# Designing a nanobody against YknY

The target was the ABC transporter ATP-binding protein YknY: MNVPYRLPETEPIIEAVGVTRTFGKGSAAVHALRGANLSIAPGRLVALRGRSGSGKTTLLNMLGSLDRPTDGAIYFKGKDITGWSDKQRNELRRTELGLIFQSFALVPYMSAYENVEFGLRIAGIAASKRREYAEQALDFVGLKPRMKHRPFELSGGEQQRVAIARAIAHRPSLLLADEPTAELDSRMGLQVMKVFKDLVQQERMTIILTTHDPAIMEIVDQVYALEDGHIVEQG

The starting binder was this nanobody, numbered sequentially along its chain: QVQLQESGGGLVQPGGSLRLSCAASGDISSIETMGWYRQSPGKQRELVATITSRGRTAHVYSVKGRFTISRENAKNAWYLQMNSLKPEDTGVYYCHAILTSGRRSWGQGTQVTVSS

Structure prediction before any mutation:
């Protein structure tokens, strides 16, 4: 059997190089990250796992330009974004990133459609395009028939799928999700994970999520384990 | 597995220079990231500098402009060039590899002492 040609190496969509983060000073300082290194190829579903206080959320915040490293560098699509201004960081988050950092976090008096459309406004999508983009995103998560429902009419799993639709409707290249299934039972959590897998497989989205759930580790393409501010395992 | 051996430590006066070397053996092709850490008396081990397999580097603020991490592929060796040394740089310096599997490997350490 002949070995096929090897494909060209894919450039990482996002990298952390020697990233540290220290809060406070002196003996009270908390060293949340102590030299984190990771490199994520495009089109992967990736999990960051670890105990509470391991640095998972801190690392996710660095990758999402929500906080700045104390030391080290972050690269996005090969560009060093570490020293970018607040304006540049806001633009990155607005156009290139989808962020899910609170379970559901839907505006309760807005319908599913209105919640997604609101995200498109913030992303700067032209008003003439917003209905099409919102409906496509809701259709992808299986909620187009329920787009006029408000959050109280939706299950927790449906609410989270609306939140996913809101985060992806502007067509970001990278989705970051902090504990996206933490408040869902196992069945609803698996439904949400299927949406993430479909986004990766069908739309070639790159997704990085944090989780404590061992079942999710079996689903993702790659796992980075964090312990005491270090990445100690990847698989 | 990867085995790491540091060398080049010693006693030096403030303002002096040292070059630390880290020689790797074993499954060297599995090394994704190499780094130097140091442990000062009474403190936890801390990152000093790191270099990835793609050649990207990072140095912590306290050593930036004075220390440079580099590698020599032909010799399977990594270096830490330390210039303008200060007494605060005193400590045990460790070479640290992160493998593509995510496993970590540490060297035994080399002592650096900066004093008049």
């Amino acid at each position: 059997m002949n070995v096929p040609y090897r494909l060209p190496e894919t450039e990482p969509i996002i990298e952390a190089v020697g990233v540290t983060r220290t809060f406070g000073k002196g003996s009270a300082a908390v060293h949340a990250l102590r030299g984190a290194n990771l490199s994520i190829a495009p089109g992967r579903l990736v999990a960051l796992r670890g105990r509470s206080g391991s640095g998972k959320t801190t690392l996710l915040n660095m990758l999402g330009s929500l906080d700045r490293p104390t030391d080290g560098a972050i690269y996005f699509k090969g560009k060093d974004i570490t020293g970018w201004s607040d304006k540049q960081r806001n633009e990155l988050r607005r156009t290139e990133l989808g962020l899910i950092f609170q379970s559901f976090a839907l505006v309760p008096y807005m319908s599913a459609y209105e919640n997604v459309e609101f995200g498109l406004r913030i992303a700067g999508i032209a008003a003439s395009k917003r209905r099409e983009y919102a409906e496509q995103a809701l259709d992808f998560v299986g909620l187009k028939p329920r787009m006029k429902h408000r959050p109280f009419e939706l299950s927790g799993g449906e609410q989270q799928r609306v939140a996913i639709a809101r985060a992806i409707a502007h067509r970001p290249s990278l989705l970051l999700a902090d504990e996206p299934t933490a408040e869902l039972d196992s069945r609803m959590g698996l439904q949400v994970m299927k949406v993430f897998k479909d986004l990766v497989q069908q739309e070639r989205m790159t997704i990085i999520l944090t989780t404590h759930d061992p079942a999710i580790m079996e689903i993702v393409d790659q796992v980075y384990a964090l312990e005491d501010g270090h990445i100690v395992e990847q698989g | 597995q990867v085995q790491l051996q540091e060398s080049g430590g010693g006693l030096v006066q403030p303002g002096g220079s040292l070059r630390l070397s880290c020689a790797a053996s074993g499954d060297i092709s599995s090394i994704e990231t190499m780094g130097w850490y140091r442990q000062s008396p009474g403190k936890q081990r801390e990152l000093v500098a790191t270099i990835t397999s793609r050649g990207r580097t990072a140095h912590v603020y306290s050593v930036k402009g004075r220390f440079t991490i580099s590698r020599e592929n032909a010799k399977n060796a990594w270096y830490l060039q330390m210039n303008s040394l200060k007494p605060e740089d005193t400590g045990v310096y460790y070479c640290h590899a992160i493998l593509t599997s995510g496993r970590r490997s540490w060297g035994q350490g080399t002592q650096v002492t900066v004093s008049s």

All structures and binding effects described here were predicted by computation, and none was measured.

## The CDR3 loop

The first candidate carried S101Q, at a CDR3 serine that only grazed the target's Gln234. It came out level with the starting design, which remained the baseline, the design against which each new candidate was compared. The pose shifted and the binder's Ala58 reached the target's Gly72, but Gln101 itself still only brushed Gln234. The longer side chain apparently found no useful partner.

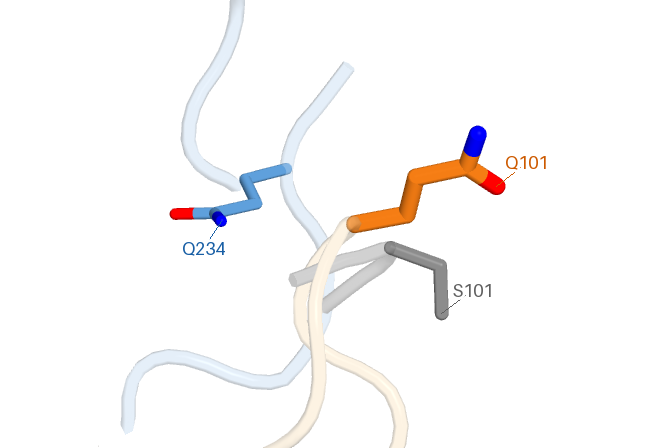
S101Q beside the target's Gln234, with the old side chain in gray, the new one in orange and target residues in blue. Dashes in these pictures mark polar contacts in a single prediction; the text follows the consensus of the predictions, so the two can differ.

R104E reversed the charge of a CDR3 arginine that rested against the target's Val232. The prediction was essentially unchanged, and the baseline stayed. Glu104 made only glancing contact with Ile231 and Val232 of the target, which suggested that the positive charge here contributed little.

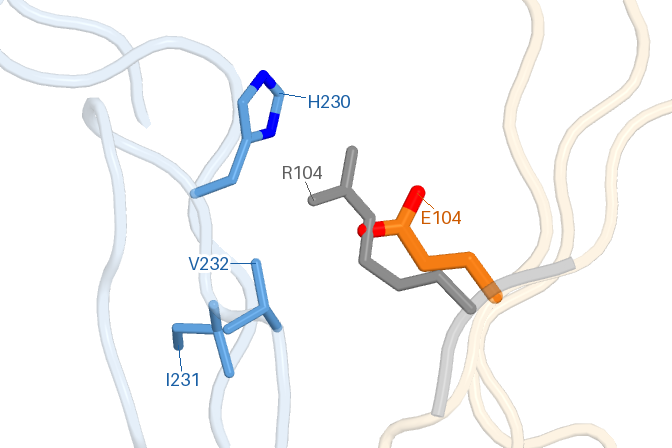
R104E with the target's His230, Ile231 and Val232.

## CDR2 and the neighboring loops

The next candidate combined R56Y+S101H. In CDR2, Arg56 formed a salt bridge with the target's Glu15 and lay against Val17 and Tyr75, while Ser101 sat at the fringe near Gln234. The pair scored below the baseline, and the binder could no longer be placed with confidence. Tyrosine cannot form a salt bridge, a plausible cost, though the histidine may also have contributed.

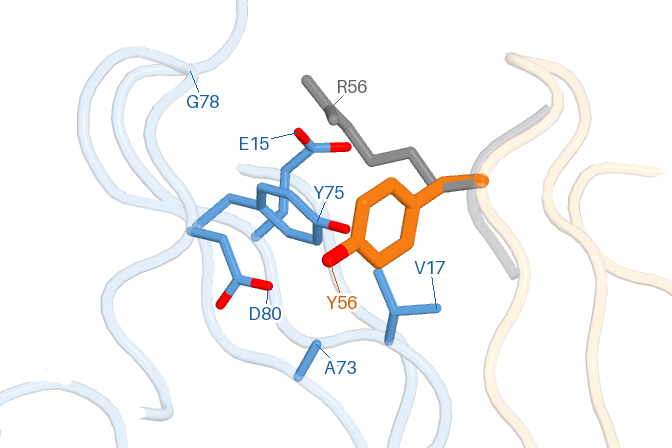
R56Y overlaid on the earlier pose, with the target's Glu15, Val17, Tyr75 and nearby residues.

In R54D+G102S, the CDR2 arginine had leaned on the target's Pro12, and the CDR3 glycine had skimmed Val232, Glu233 and Gln234. This candidate came out behind in the prediction, with no reliable binding geometry. Aspartate might have been repelled by the target's nearby Glu15, and serine might have restricted a backbone that needed glycine's freedom. The two effects could not be separated.

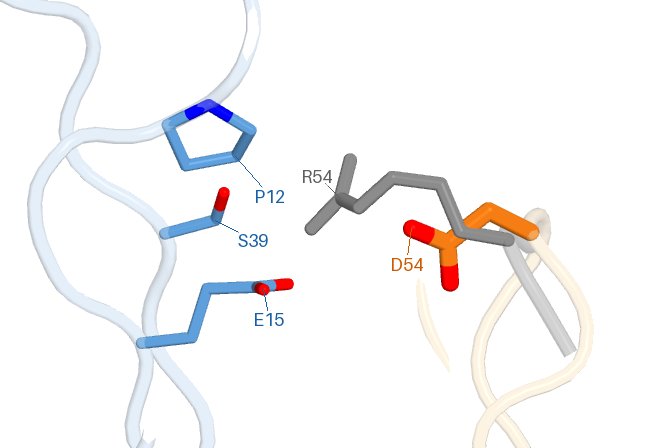
R54D overlaid on the earlier pose, with the target's Pro12, Glu15 and Ser39.

T50P replaced a threonine at the start of CDR2 that pressed against the target's Val17. It scored below the baseline, and its position on the target was uncertain. Proline lacks a backbone NH and constrains the chain, so it may have distorted the part of the binder that faced Val17.

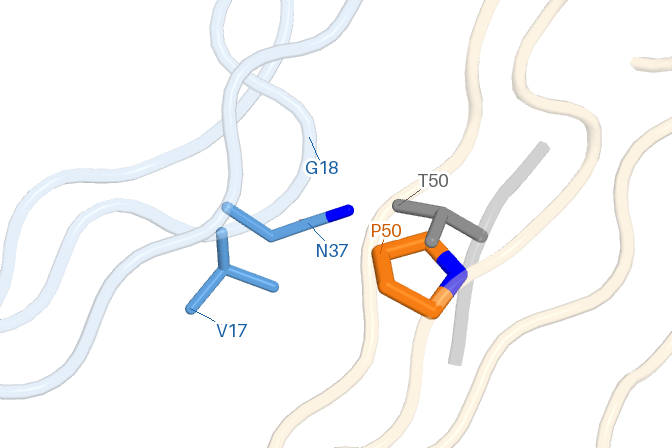
T50P with the target's Val17, Gly18 and Asn37.

A58G+I98R altered two loops at once. Ala58 of CDR2 also touched the target's Val17, and Ile98 of CDR3 lightly met Asn37. The prediction put this candidate behind and offered no dependable pose. Glycine removed a methyl group from the Val17 patch, while arginine put a long, charged side chain in place of a compact hydrophobic one. Either could have been responsible.

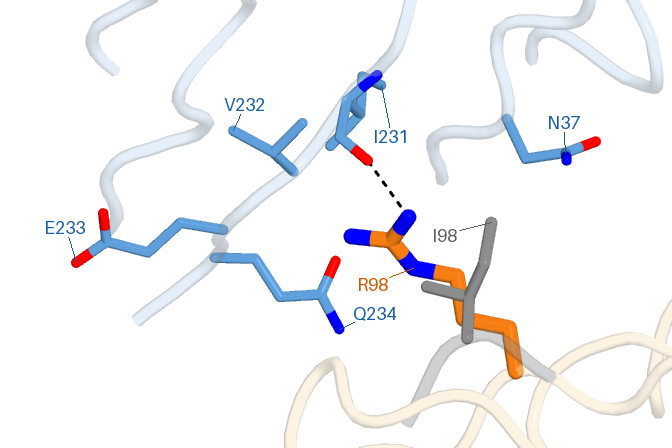
I98R with the target's Asn37 and residues Ile231 to Gln234.

T33E+L99R introduced charges at Thr33 of CDR1, which sat against the target's Asn37, and at Leu99 of CDR3, which grazed Gln234. The candidate scored below the baseline, and no convincing complex emerged. Glutamate may have been too long or too costly to bury beside Asn37, but the arginine could equally have disturbed CDR3.

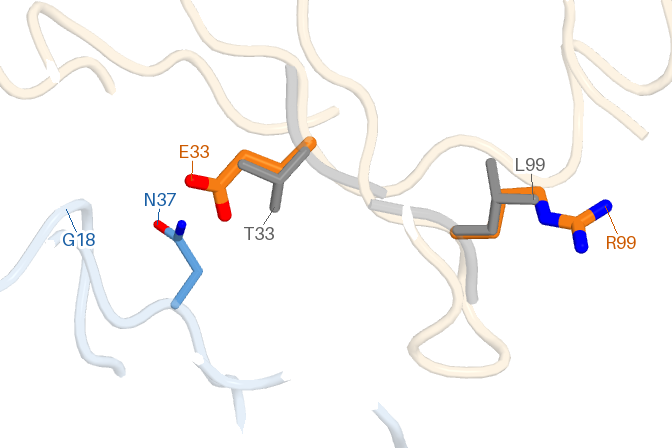
T33E+L99R overlaid on the earlier pose, with the target's Gly18 and Asn37.

R56I changed only the arginine that paired with the target's Glu15 and covered Val17 and Tyr75. It came out behind in the prediction, again without a trustworthy pose. As a single change, it showed that a hydrophobic side chain was no adequate substitute here. Isoleucine, like the earlier tyrosine, presumably could not replace arginine's combination of a long aliphatic stem and a charged tip.

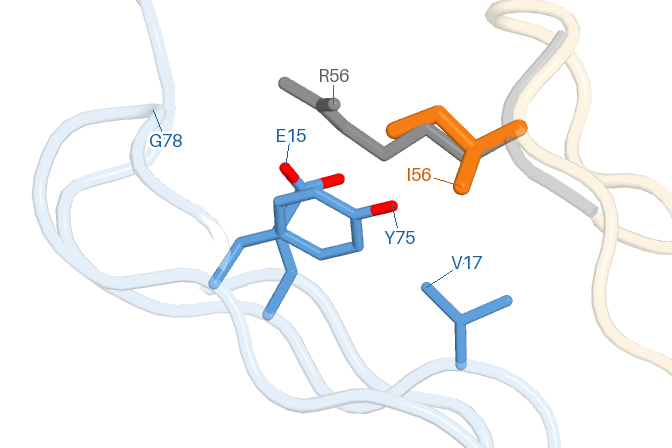
R56I overlaid on the earlier pose, with the target's Glu15, Val17, Tyr75 and Gly78.

T33S+R54H revisited the binder's contacts with the target's Asn37 and Pro12, respectively. The pair scored below the baseline and left the binding mode unresolved. Serine lacks threonine's methyl group, and histidine is shorter than arginine and mostly uncharged at neutral pH. Either loss might have mattered.

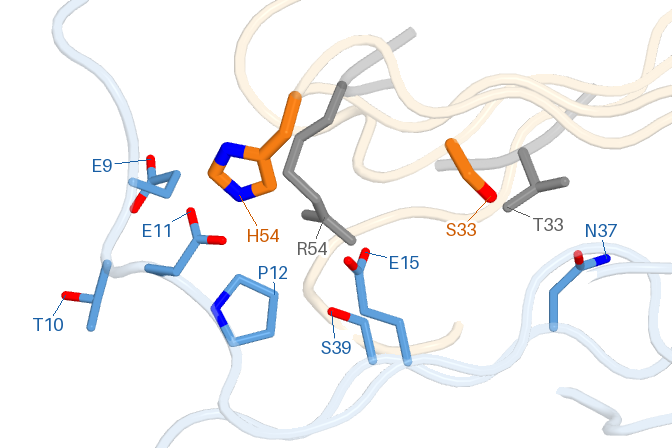
T33S+R54H with the target's Glu9 to Pro12, Glu15, Asn37 and Ser39.

R54Y alone placed an aromatic ring where arginine had met the target's Pro12. It came out behind in the prediction, with no well-defined placement. Aromatic rings often stack well on proline, but this stretch of the target was also rich in glutamates. All three replacements of Arg54 had given up its full positive charge, a likely common weakness, although only this candidate isolated the position.

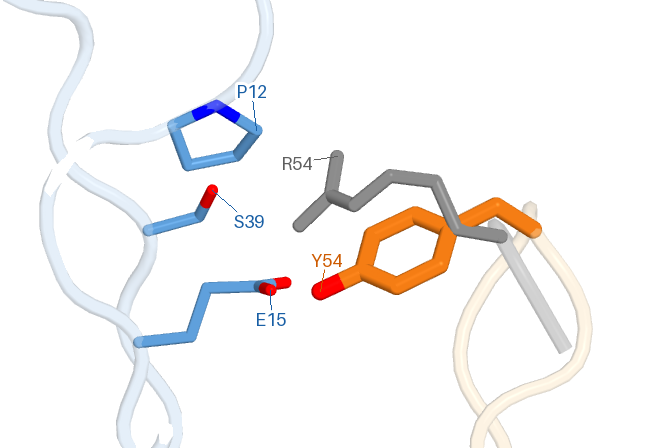
R54Y overlaid on the earlier pose, with the target's Pro12, Glu15 and Ser39.

T57S+S101R changed two peripheral residues, Thr57 of CDR2 at the margin of the target's Val17 and Ser101 of CDR3 near Gln234. This candidate scored above the baseline and replaced it, so both changes were carried forward. Each new side chain kept the same faint contact as before, while the binder's Arg56 gained a contact with the target's Gly78. These small differences did not clearly explain the gain, and neither change could be credited alone.

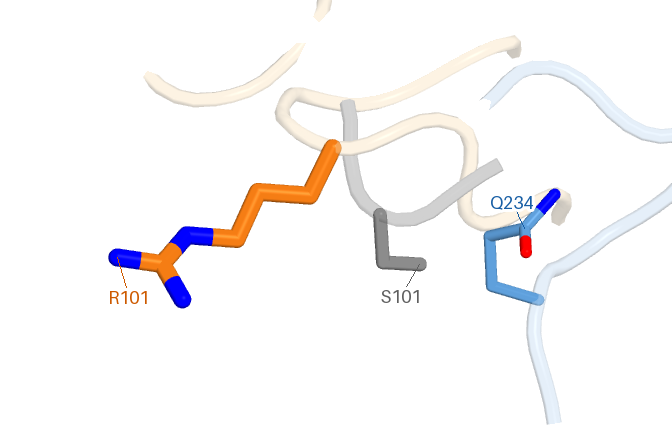
S101R beside the target's Gln234.

## CDR3 along the target's C-terminal strand

R104D was made on this new baseline, in which Arg104 hydrogen-bonded to the backbone of the target's Ile231 and lay against Val232. It came out far ahead in the prediction and became the baseline in turn. Asp104 kept the contact with Val232 and formed a main-chain hydrogen bond to that residue's backbone. The binder's framework residue Tyr37 gained a hydrogen bond to the backbone of the target's Gly35 and a contact with His230. Meanwhile, the binder's Arg56 gained contact with Val17 and gave up interactions it had made in the previous baseline with Glu11 and Gly78.

The short side chain probably let CDR3 settle against the target's strand, backbone to backbone. Negative charge alone seemed an insufficient explanation, since the longer glutamate had made no difference, albeit on an earlier baseline.

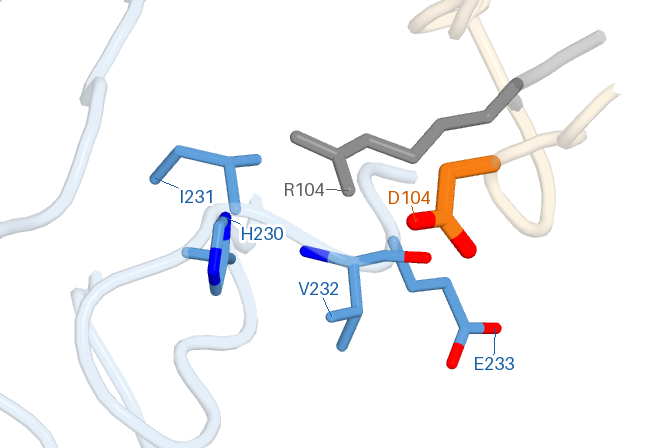
R104D with the target's His230 to Glu233.

I98L+D104N made two conservative changes in CDR3. Ile98 now nestled against the target's Asn37, Ile231 and Gln234, and Asp104 held the backbone link to Val232. The candidate scored far below the baseline and was set aside. Leu98 kept Asn37 but otherwise faced Leu38 and Tyr224. Asn104 still hydrogen-bonded to the Val232 backbone, though no longer through its own main chain, and it now rested on Glu233.

The binder also lost the hydrogen bond from its Glu32 to Gln234, the salt bridge from its Arg54 to Glu15, and the contact between its Arg56 and Val17. New contacts elsewhere did not compensate. The interface appeared to have slipped, whether through leucine's different branching, the loss of aspartate's charge, or both.

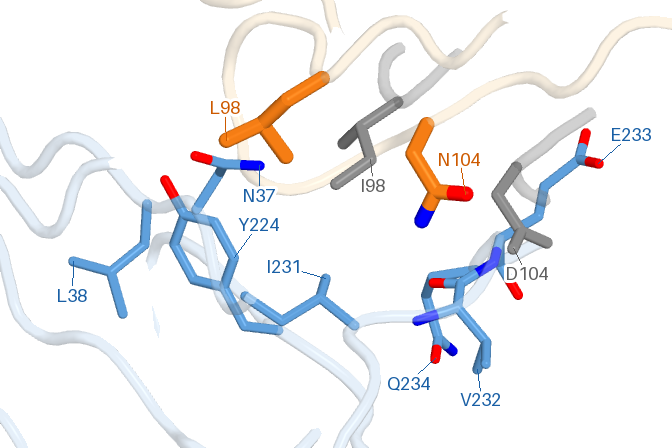
I98L+D104N with the target's Asn37, Leu38, Tyr224 and Ile231 to Gln234.

I98N changed only the isoleucine lodged among the target's Asn37, Ile231 and Gln234. The prediction placed it far behind, and no credible pose remained. Asparagine is similar in size but polar, so this site probably needed hydrophobic packing. Together with the candidates carrying arginine and leucine, the result was consistent with a preference for isoleucine's particular shape.

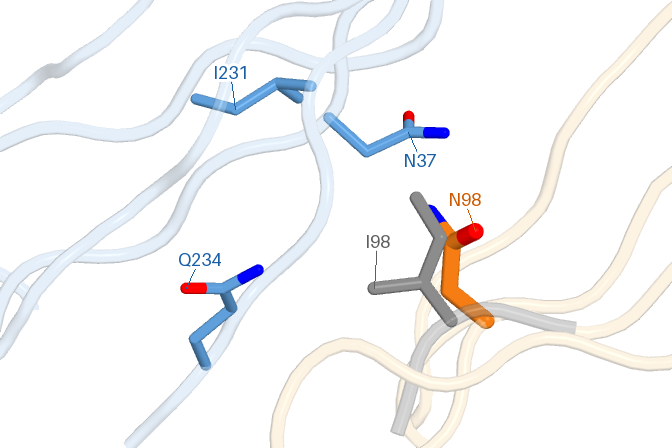
I98N with the target's Asn37, Ile231 and Gln234.

R103K replaced a CDR3 arginine that formed salt bridges with the target's Glu227 and Glu233 and lay against Val232 and Glu233. It scored above the baseline and was kept. Lys103 retained only the packing against Glu233, and the binder's Thr100 lost a backbone hydrogen bond to Gln234. The contacts did not account for the improvement, a reminder that a design with fewer salt bridges can still be predicted to bind better.

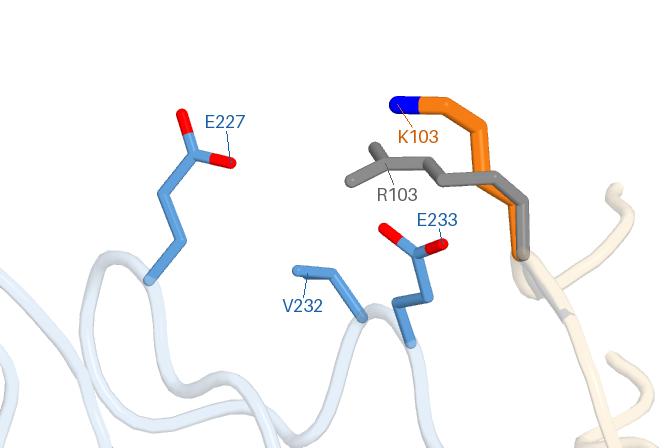
R103K with the target's Glu227, Val232 and Glu233.

## The whole interface

The best design carried T57S+S101R+R103K+R104D. It came out far ahead of the starting nanobody in the prediction, and its interface was modelled with confidence.

Its sequence was: QVQLQESGGGLVQPGGSLRLSCAASGDISSIETMGWYRQSPGKQRELVATITSRGRSAHVYSVKGRFTISRENAKNAWYLQMNSLKPEDTGVYYCHAILTRGKDSWGQGTQVTVSS

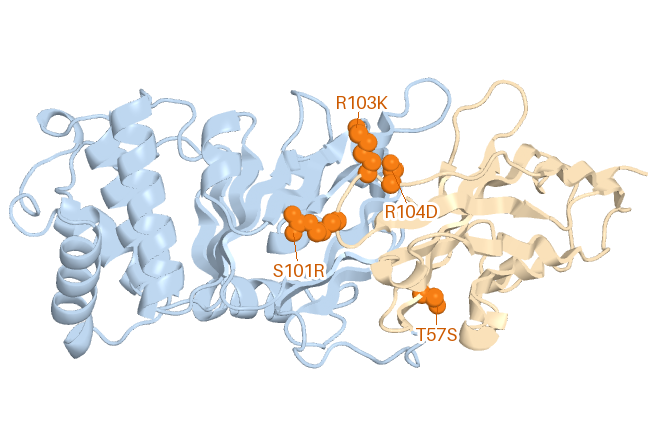
The final complex, with the target in pale blue, the binder in pale orange and side chains that differ from the start as orange spheres.

The predictions favored a binder that held two regions of YknY. At the first, CDR2 surrounded the target's Val17 with the small side chains of Thr50, Thr52 and Ala58. Long, positively charged side chains suited the acidic surface beside it, where the binder's Arg54 paired with Glu11 and Glu15, and its Arg56 paired with Glu15 while covering Val17 and Tyr75.

At the second, CDR3 ran along the target's C-terminal strand, with backbone hydrogen bonds from Leu99 and Gly102 to Gln234 and from Asp104 to Val232. The predictions favored a short aspartate at binder position 104, lysine over arginine at 103, and the branched, hydrophobic Ile98 against the target's Asn37 and Gln234. Position 101 accepted glutamine and, alongside T57S, arginine. The binder's Glu32, Thr33 and framework residues, including Tyr37, supplied supporting contacts.

The predictions argued against removing the positive charge at binder position 54 or 56, placing proline at 50, or making 98 polar. They also advised caution with changes at 33, 58, 99 and 102, and with leucine at 98 or asparagine at 104, although these had fallen behind only in combinations.